The starting design is a nanobody that sets all three of its binding loops, CDR1 to CDR3, against an ArnR1-like winged helix-turn-helix protein from Sulfuracidifex. Nothing here is measured in a lab: the structures are computed, and so is the verdict on each variant.

Target: MNRCRHDIVMDILISIKNGRRKITEICTSSNLPVDRGKKILDEMCRQGLVLNVNGEFRLSSKGYSWLEIYNMVEQYLTGGDEV

Starting nanobody: QVQLVESGGGLVQPGGSLRLSCAASGFVFGIVEYGWYRQAPGKQRELVARFPIYGDTDYADSVKGRFTISGDNAKNTVYLQMNSLKPEDTAVYYCNALRELSIGSARVEQYWGQGTQVTVSS

Numbering runs sequentially along each chain and follows no antibody scheme. In CDR1, Val32 rests on target Leu51, and Glu33 forms a salt bridge with target Arg58. In CDR2, Arg50 pairs with target Glu56 while lying near the like charges of target Arg21 and Arg58. The binder's Tyr54 covers target Leu59, Ser60, Ser61 and Tyr64, where a strand leads into a helix, and its Asp56 bonds backbone to backbone with target Lys17. In CDR3, Leu98 lies against target Val53 and Arg58, and Glu100 hydrogen-bonds to target Ser61.

Every edit is to the binder. Each variant is built on and compared with the template, the best design so far.

Is there any binding benefit from Tyr54Ser + Asp58Thr? In CDR2, Tyr54 covers the target's Leu59 to Tyr64 patch, while Asp58 only grazes target Arg21.

Prediction: None; the pair is a large liability. The variant finds no reliable placement on the target. Serine probably cannot fill the space the ring leaves, though the edits are not tested separately.

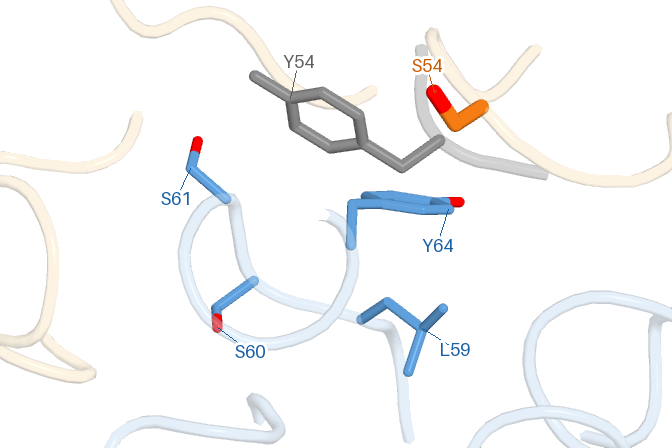
Tyr54Ser beside target Leu59, Ser60, Ser61 and Tyr64, with the old side chain gray, the new one orange and target residues blue. Dashes in these pictures mark polar contacts in a single prediction; the text counts only contacts that most of the models share.

Could Ile103Glu + Gly104Val + Ala106Val cost the binder some grip? These CDR3 residues only brush the target: Ile103 at Ser61 and Lys62, Gly104 at Gln47, Gly48 and Lys62, and Ala106 at Cys45 and Leu51.

Prediction: No, the grip stays about as before, and so does the template. Val106 meets target Cys45, while Glu103 and Val104 make no lasting contact. Little seems to be gained or lost.

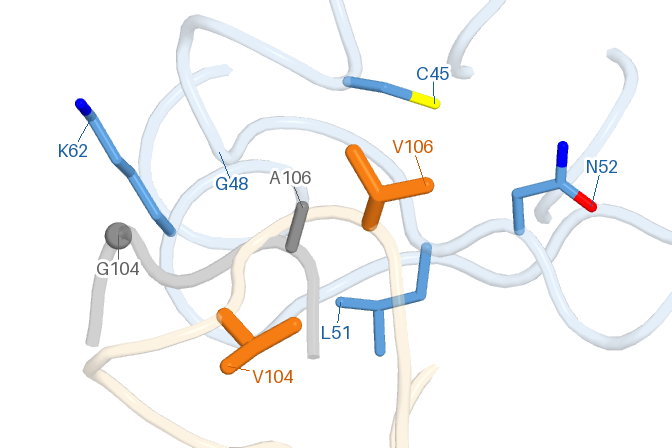
Ala106Val and Gly104Val near target Cys45, Gly48, Leu51, Asn52 and Lys62.

Would Leu98Ile + Ile103Tyr tighten or loosen the grip? Leu98 rests on the target's strand residues Val53 and Arg58, and Ile103 skims its Ser61 and Lys62.

Prediction: Tighten it, and this variant becomes the template. Ile98 keeps only target Val53, but Tyr103 settles against target Ser61 and Lys62, and the binder's Glu100 now touches target Ser60. A broad ring reaching the helix is a plausible reason, although neither edit is isolated.

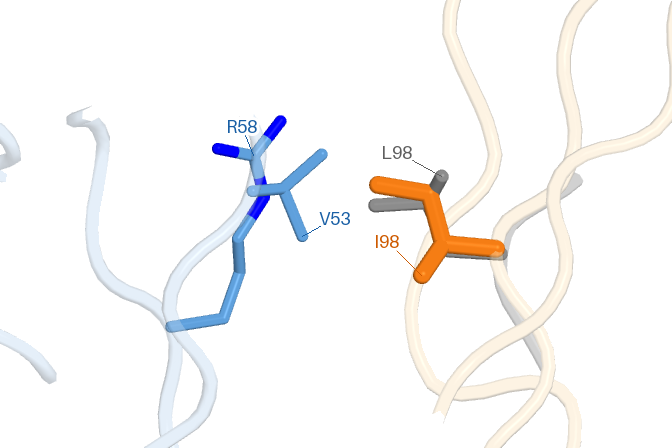
Leu98Ile beside target Val53 and Arg58.

After Tyr54Pro + Asp56Glu + Tyr103Arg, does the binder attach better? The two tyrosines lie around the start of the target's Ser61 helix, and Asp56 touches target Lys17 and Asn18.

Prediction: No, it attaches far less well. Glu56 preserves the aspartate's contacts, and Arg103 hydrogen-bonds to target Ser61 and Ser65 but leaves Lys62. Pro54 retains only target Tyr64, adding a backbone hydrogen bond, and the binder's Val32 loses target Leu51. The new bonds apparently cannot repay the lost packing.

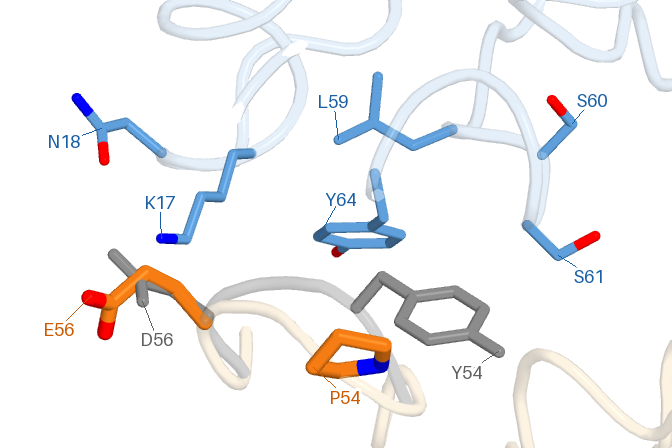
Tyr54Pro and Asp56Glu with target Lys17, Asn18, Leu59, Ser60, Ser61 and Tyr64.

Does binding drop in the Glu33Trp + Ala106Met variant? In the template, Glu33 forms salt bridges with target Arg21 and Arg58, and Ala106 grazes the target around Cys45 and Leu51.

Prediction: Yes, it drops sharply. Trp33 still lies on target Arg58 and Met106 reaches target Cys45 and Arg46, but the salt bridges go, as does Val32's contact with target Leu51. Removing an acid from beside the arginines is the likely cost.

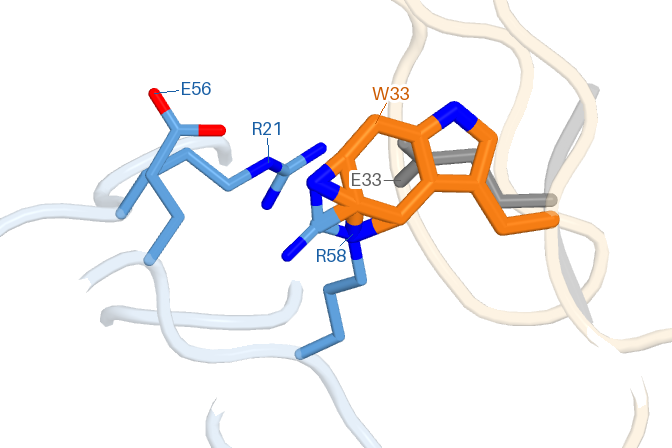
Glu33Trp near target Arg21, Glu56 and Arg58.

Does Pro52Glu + Gly104Lys reduce affinity? Pro52, in CDR2, just reaches target Arg21, and Gly104 skims target Gln47, Gly48 and Lys62.

Prediction: Yes, affinity seems to decrease. Glu52 gains a salt bridge with target Arg21 and Ala106 packs closer, while Lys104 stays peripheral. The binder's Asp56 and Glu100 lose their packing on target Asn18 and Ser60, respectively. Replacing proline and glycine may disturb the shapes of the loops.

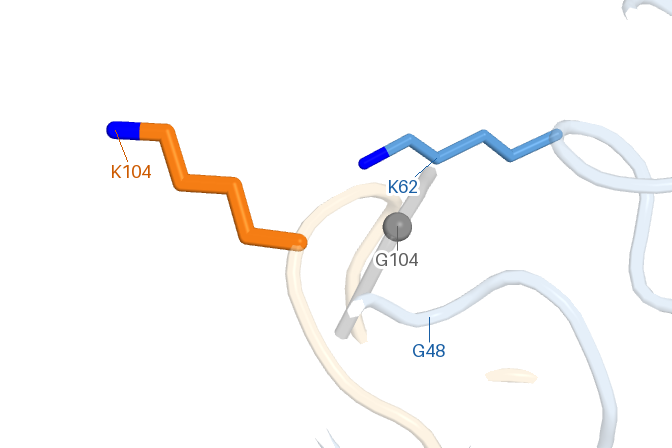
Gly104Lys near target Gly48 and Lys62.

Does Arg50Gly + Pro52Ile bring any binding benefit? Arg50 lies against target Arg21 and pairs with target Glu56, while Pro52 grazes the same arginine.

Prediction: No, it is a liability. Both new residues hardly reach target Arg21, and Val32 slips off target Leu51. Glycine removes the like-charge crowding, but the lost salt bridge and packing may matter more.

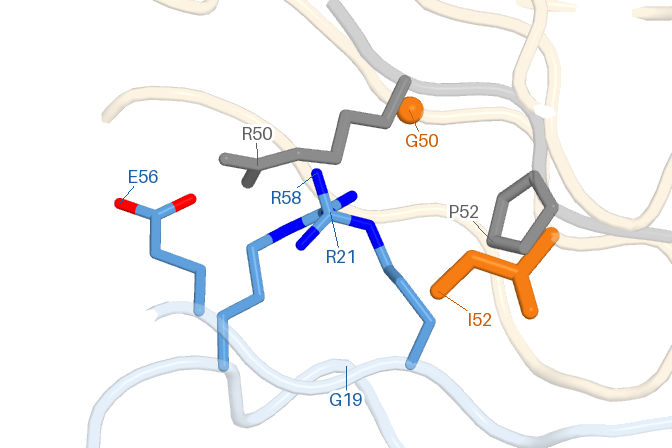
Arg50Gly and Pro52Ile with target Gly19, Arg21, Glu56 and Arg58.

Could Ile98Leu + Glu100His weaken the hold on the target? Ile98 sits on target Val53, and Glu100 touches target Ser60 and hydrogen-bonds to Ser61, including its backbone.

Prediction: Yes, the hold loosens greatly, leaving no dependable bound arrangement. Leucine is the starting residue at 98, so suspicion falls on histidine. A carboxylate suits the exposed backbone NH groups at the start of a helix, and histidine is a poor substitute there.

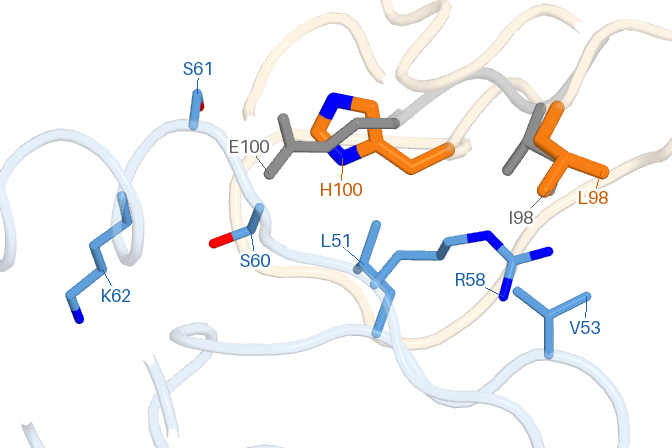
Glu100His and Ile98Leu with target Leu51, Val53, Arg58, Ser60, Ser61 and Lys62.

Would the grip tighten or loosen with Arg50Gln + Tyr54Thr? Arg50 bridges to target Glu56, and Tyr54 spans the target's Leu59 to Tyr64 patch.

Prediction: It loosens. Gln50 hydrogen-bonds to target Arg21 but gives up the salt bridge, Thr54 reaches only target Tyr64, and Val32 loses target Leu51. Either the missing charge or the smaller footprint could be responsible.

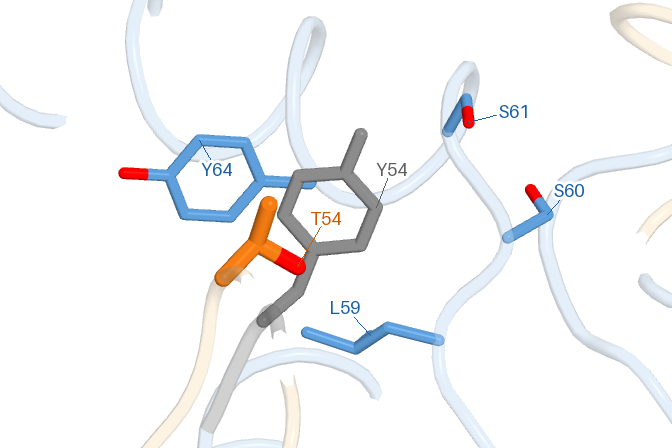
Tyr54Thr beside target Leu59, Ser60, Ser61 and Tyr64.

Does the binder attach better after Asp58Asn + Val108Glu? Its Asp58 brushes target Gly19 and Arg21, and Val108, in CDR3, rests on target Leu51.

Prediction: No, it attaches less well. Asn58 stays marginal, Glu108 lies across target Leu51 and Val53, and Glu100 loses its packing on target Ser60. Placing a charge against this hydrophobic strand surface probably means shedding water for little return.

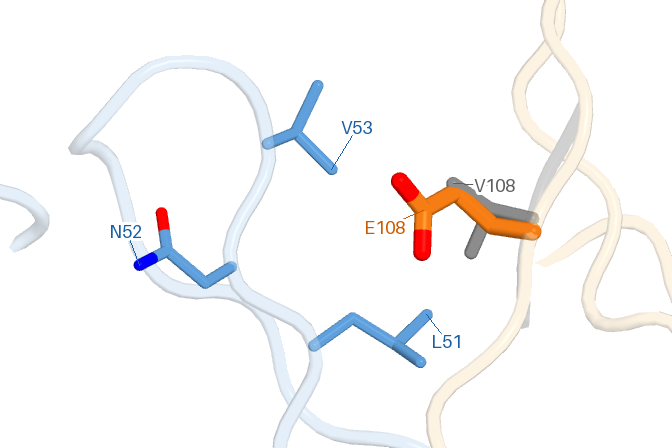
Val108Glu beside target Leu51, Asn52 and Val53.

Consider Arg50Leu + Val108Lys, where Arg50 meets target Arg21 and Glu56, and Val108 meets target Leu51. Does binding drop?

Prediction: Yes, it drops. Leu50 packs against target Arg21 without a salt bridge. Lys108 covers target Leu51 and Val53 and bonds to the Asn52 backbone, but the binder's Val32, Asp56 and Glu100 each lose some packing. The strand may dislike either charge, though the edit at 50 confounds that reading.

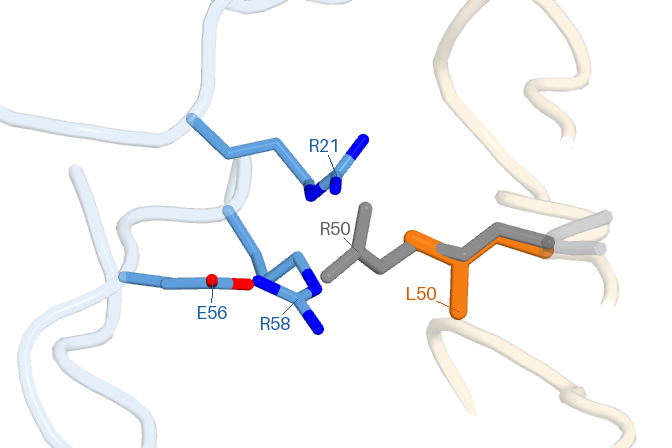
Arg50Leu near target Arg21, Glu56 and Arg58.

Is affinity reduced by Gly55Asp + Tyr103Phe + Gly104Ser? Gly55, in CDR2, grazes target Lys17, Tyr103 rests on target Ser61 and Lys62, and Gly104 lies loosely near target Gly48.

Prediction: Yes, affinity seems to decrease greatly. Asp55 pairs with target Arg21 and bonds to the Leu59 backbone, Phe103 keeps only target Lys62, and Ser104 remains marginal. The binder's Asp56 trades its backbone bond with target Lys17 for one with Arg21, while Glu33 and Arg50 lose packing. The new aspartate may pull CDR2 out of position.

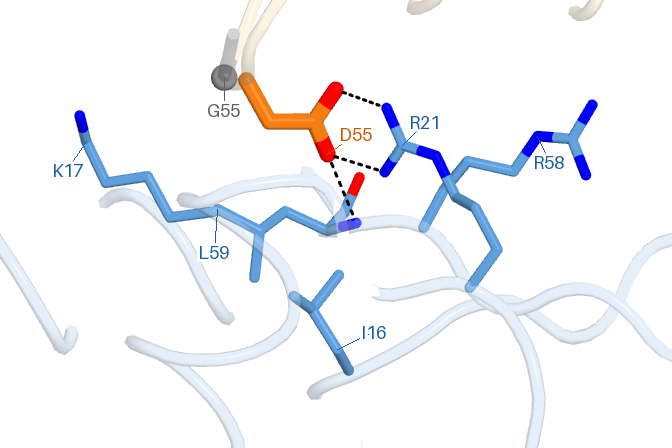
Gly55Asp among target Ile16, Lys17, Arg21, Arg58 and Leu59.

Any binding benefit from Arg50His + Tyr54Leu + Tyr103His? Arg50 pairs with target Glu56, Tyr54 covers the target's Leu59 to Tyr64 patch, and Tyr103 lies on its Ser61 and Lys62.

Prediction: None; together they are a severe liability. His50 hydrogen-bonds to target Arg21 but loses the salt bridge, and His103 keeps its partners and bonds to target Ser61. Leu54 touches only target Tyr64, suggesting that hydrophobicity without a broad ring is not enough.

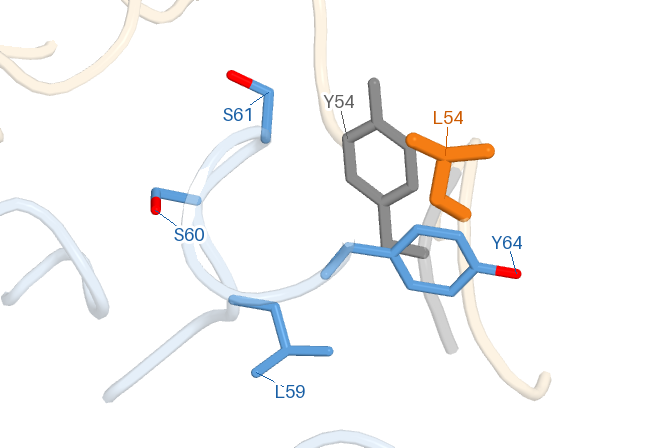
Tyr54Leu beside target Leu59, Ser60, Ser61 and Tyr64.

Could Gly55Asp + Asp58Gly cost some grip? Both original residues make only glancing contact, Gly55 with target Lys17 and Asp58 with target Gly19 and Arg21.

Prediction: Yes, the grip loosens. Asp55 again pairs with target Arg21 and bonds to the Leu59 backbone, while Gly58 has no stable partner. The added contacts do not explain the decline; the loop may need glycine's backbone freedom at 55.

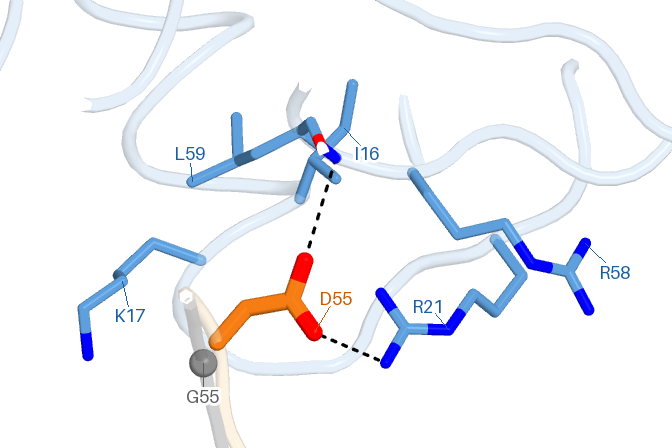
Gly55Asp with target Ile16, Lys17, Arg21, Arg58 and Leu59.

Would Glu33Leu + Tyr103Phe tighten or loosen the hold? Glu33 pairs with target Arg21 and Arg58, and Tyr103 rests on target Ser61 and Lys62.

Prediction: Loosen it, by a wide margin. Phe103 keeps the tyrosine's partners, whereas Leu33 touches target Arg58 without any salt bridge. The binder's Val32 and Asp56 also lose packing. As with tryptophan at 33, the missing charge is the likelier cause, though a role for the tyrosine hydroxyl cannot be excluded.

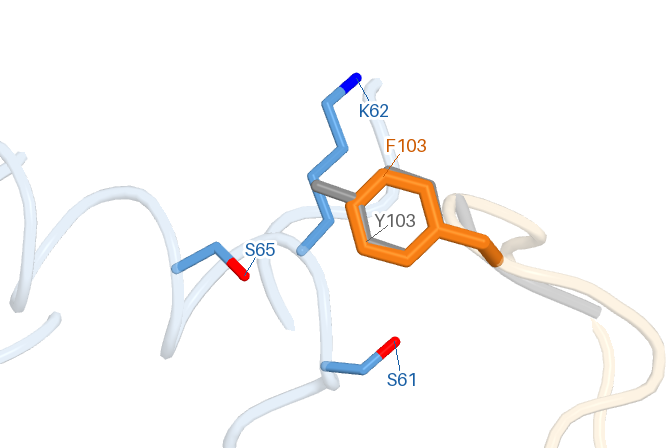
Tyr103Phe near target Ser61, Lys62 and Ser65.

After Tyr54Gln + Asp58Thr + Glu100Pro, is attachment better than before? Tyr54 and Glu100 both meet target Ser60 and Ser61, and Asp58 skims target Gly19 and Arg21.

Prediction: No, it is far poorer, and no trustworthy pose emerges. Glutamine lacks the ring's flat face and proline lacks the carboxylate, so the binder probably loses its footing at the start of the helix.

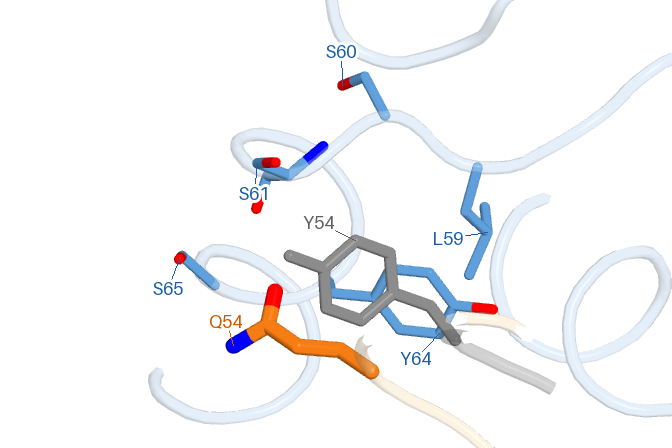
Tyr54Gln with target Leu59, Ser60, Ser61, Tyr64 and Ser65.

Does binding drop with Pro52Asp + Gly55Asn + Asp56Gly? Pro52 grazes target Arg21, Gly55 grazes target Lys17, and Asp56 bonds to that lysine's backbone and touches target Asn18.

Prediction: Yes, it drops. Asp52 pairs with target Arg21 and Asn55 bonds to the target's Ile16 backbone, but Gly56 lets go, and Val32 and Glu33 lose packing. Reshaping CDR2 seems to cost more than the new bonds supply.

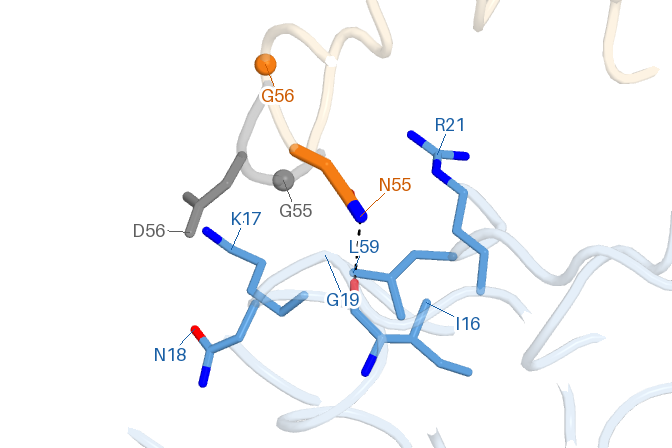
Gly55Asn and Asp56Gly with target Ile16, Lys17, Asn18, Gly19, Arg21 and Leu59.

Does Tyr54Trp + Asp56Lys + Arg99Glu reduce affinity? Tyr54 covers the target's Leu59 to Tyr64 patch, Asp56 meets target Lys17 and Asn18, and Arg99, in CDR3, has no regular partner.

Prediction: No, affinity seems to increase, and this variant becomes the template. Trp54 and Lys56 keep their predecessors' contacts, Glu99 stays unengaged, and the binder's Phe29 and Glu100 gain packing on target Ser61. The larger ring may fill the patch better, but no edit can be credited alone.

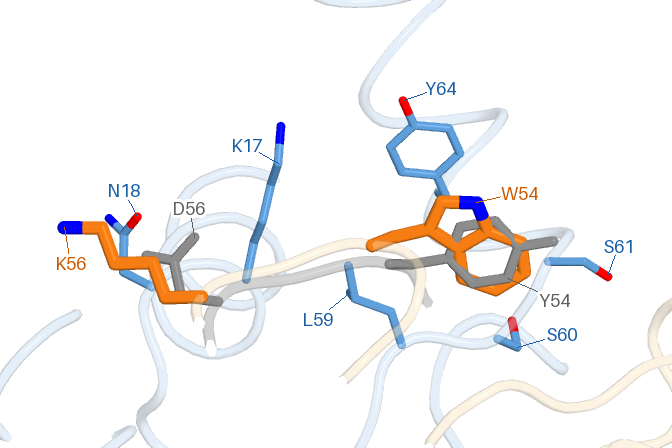
Tyr54Trp and Asp56Lys with target Lys17, Asn18, Leu59, Ser60, Ser61 and Tyr64.

That variant is the best overall, carrying Leu98Ile + Ile103Tyr and Tyr54Trp + Asp56Lys + Arg99Glu. It is predicted to bind far better than the starting design, with moderate confidence in the modelled interface.

Final nanobody: QVQLVESGGGLVQPGGSLRLSCAASGFVFGIVEYGWYRQAPGKQRELVARFPIWGKTDYADSVKGRFTISGDNAKNTVYLQMNSLKPEDTAVYYCNAIEELSYGSARVEQYWGQGTQVTVSS

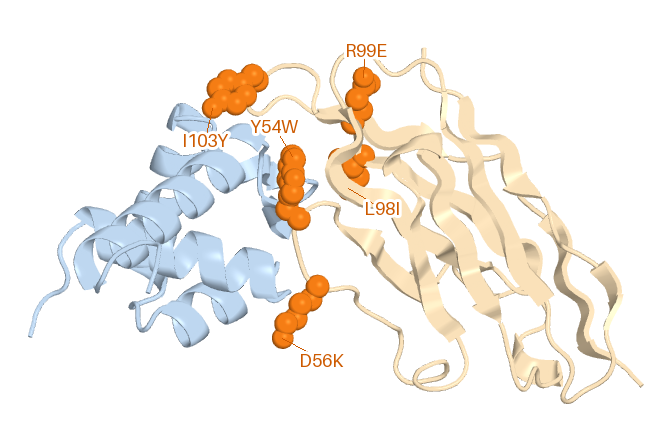
The whole final complex, with the target pale blue, the binder pale orange and side chains that differ from the start as orange spheres.

Since edits always come in groups, what this target wants is inferred from recurring patterns. The predictions favor a binder that surrounds the start of the target's Ser61 helix, with a large aromatic at binder position 54, glutamate at 100 for hydrogen bonds, and tyrosine at 103 against target Ser61 and Lys62. On the charged patch, they favor the binder's Glu33 facing target Arg58 and its Arg50 paired with target Glu56, despite the positive neighbours. The target's Leu51 and Val53 suit compact hydrophobic side chains at binder positions 32, 98 and 108. Binder position 56 bonds through its backbone and accepts either charge.

The predictions argue against small or nonaromatic residues at binder position 54, removing the charges at 33, 50 or 100, and adding one at 108. They also discourage replacing the binder's Pro52 or Gly55, even when doing so creates a salt bridge with target Arg21.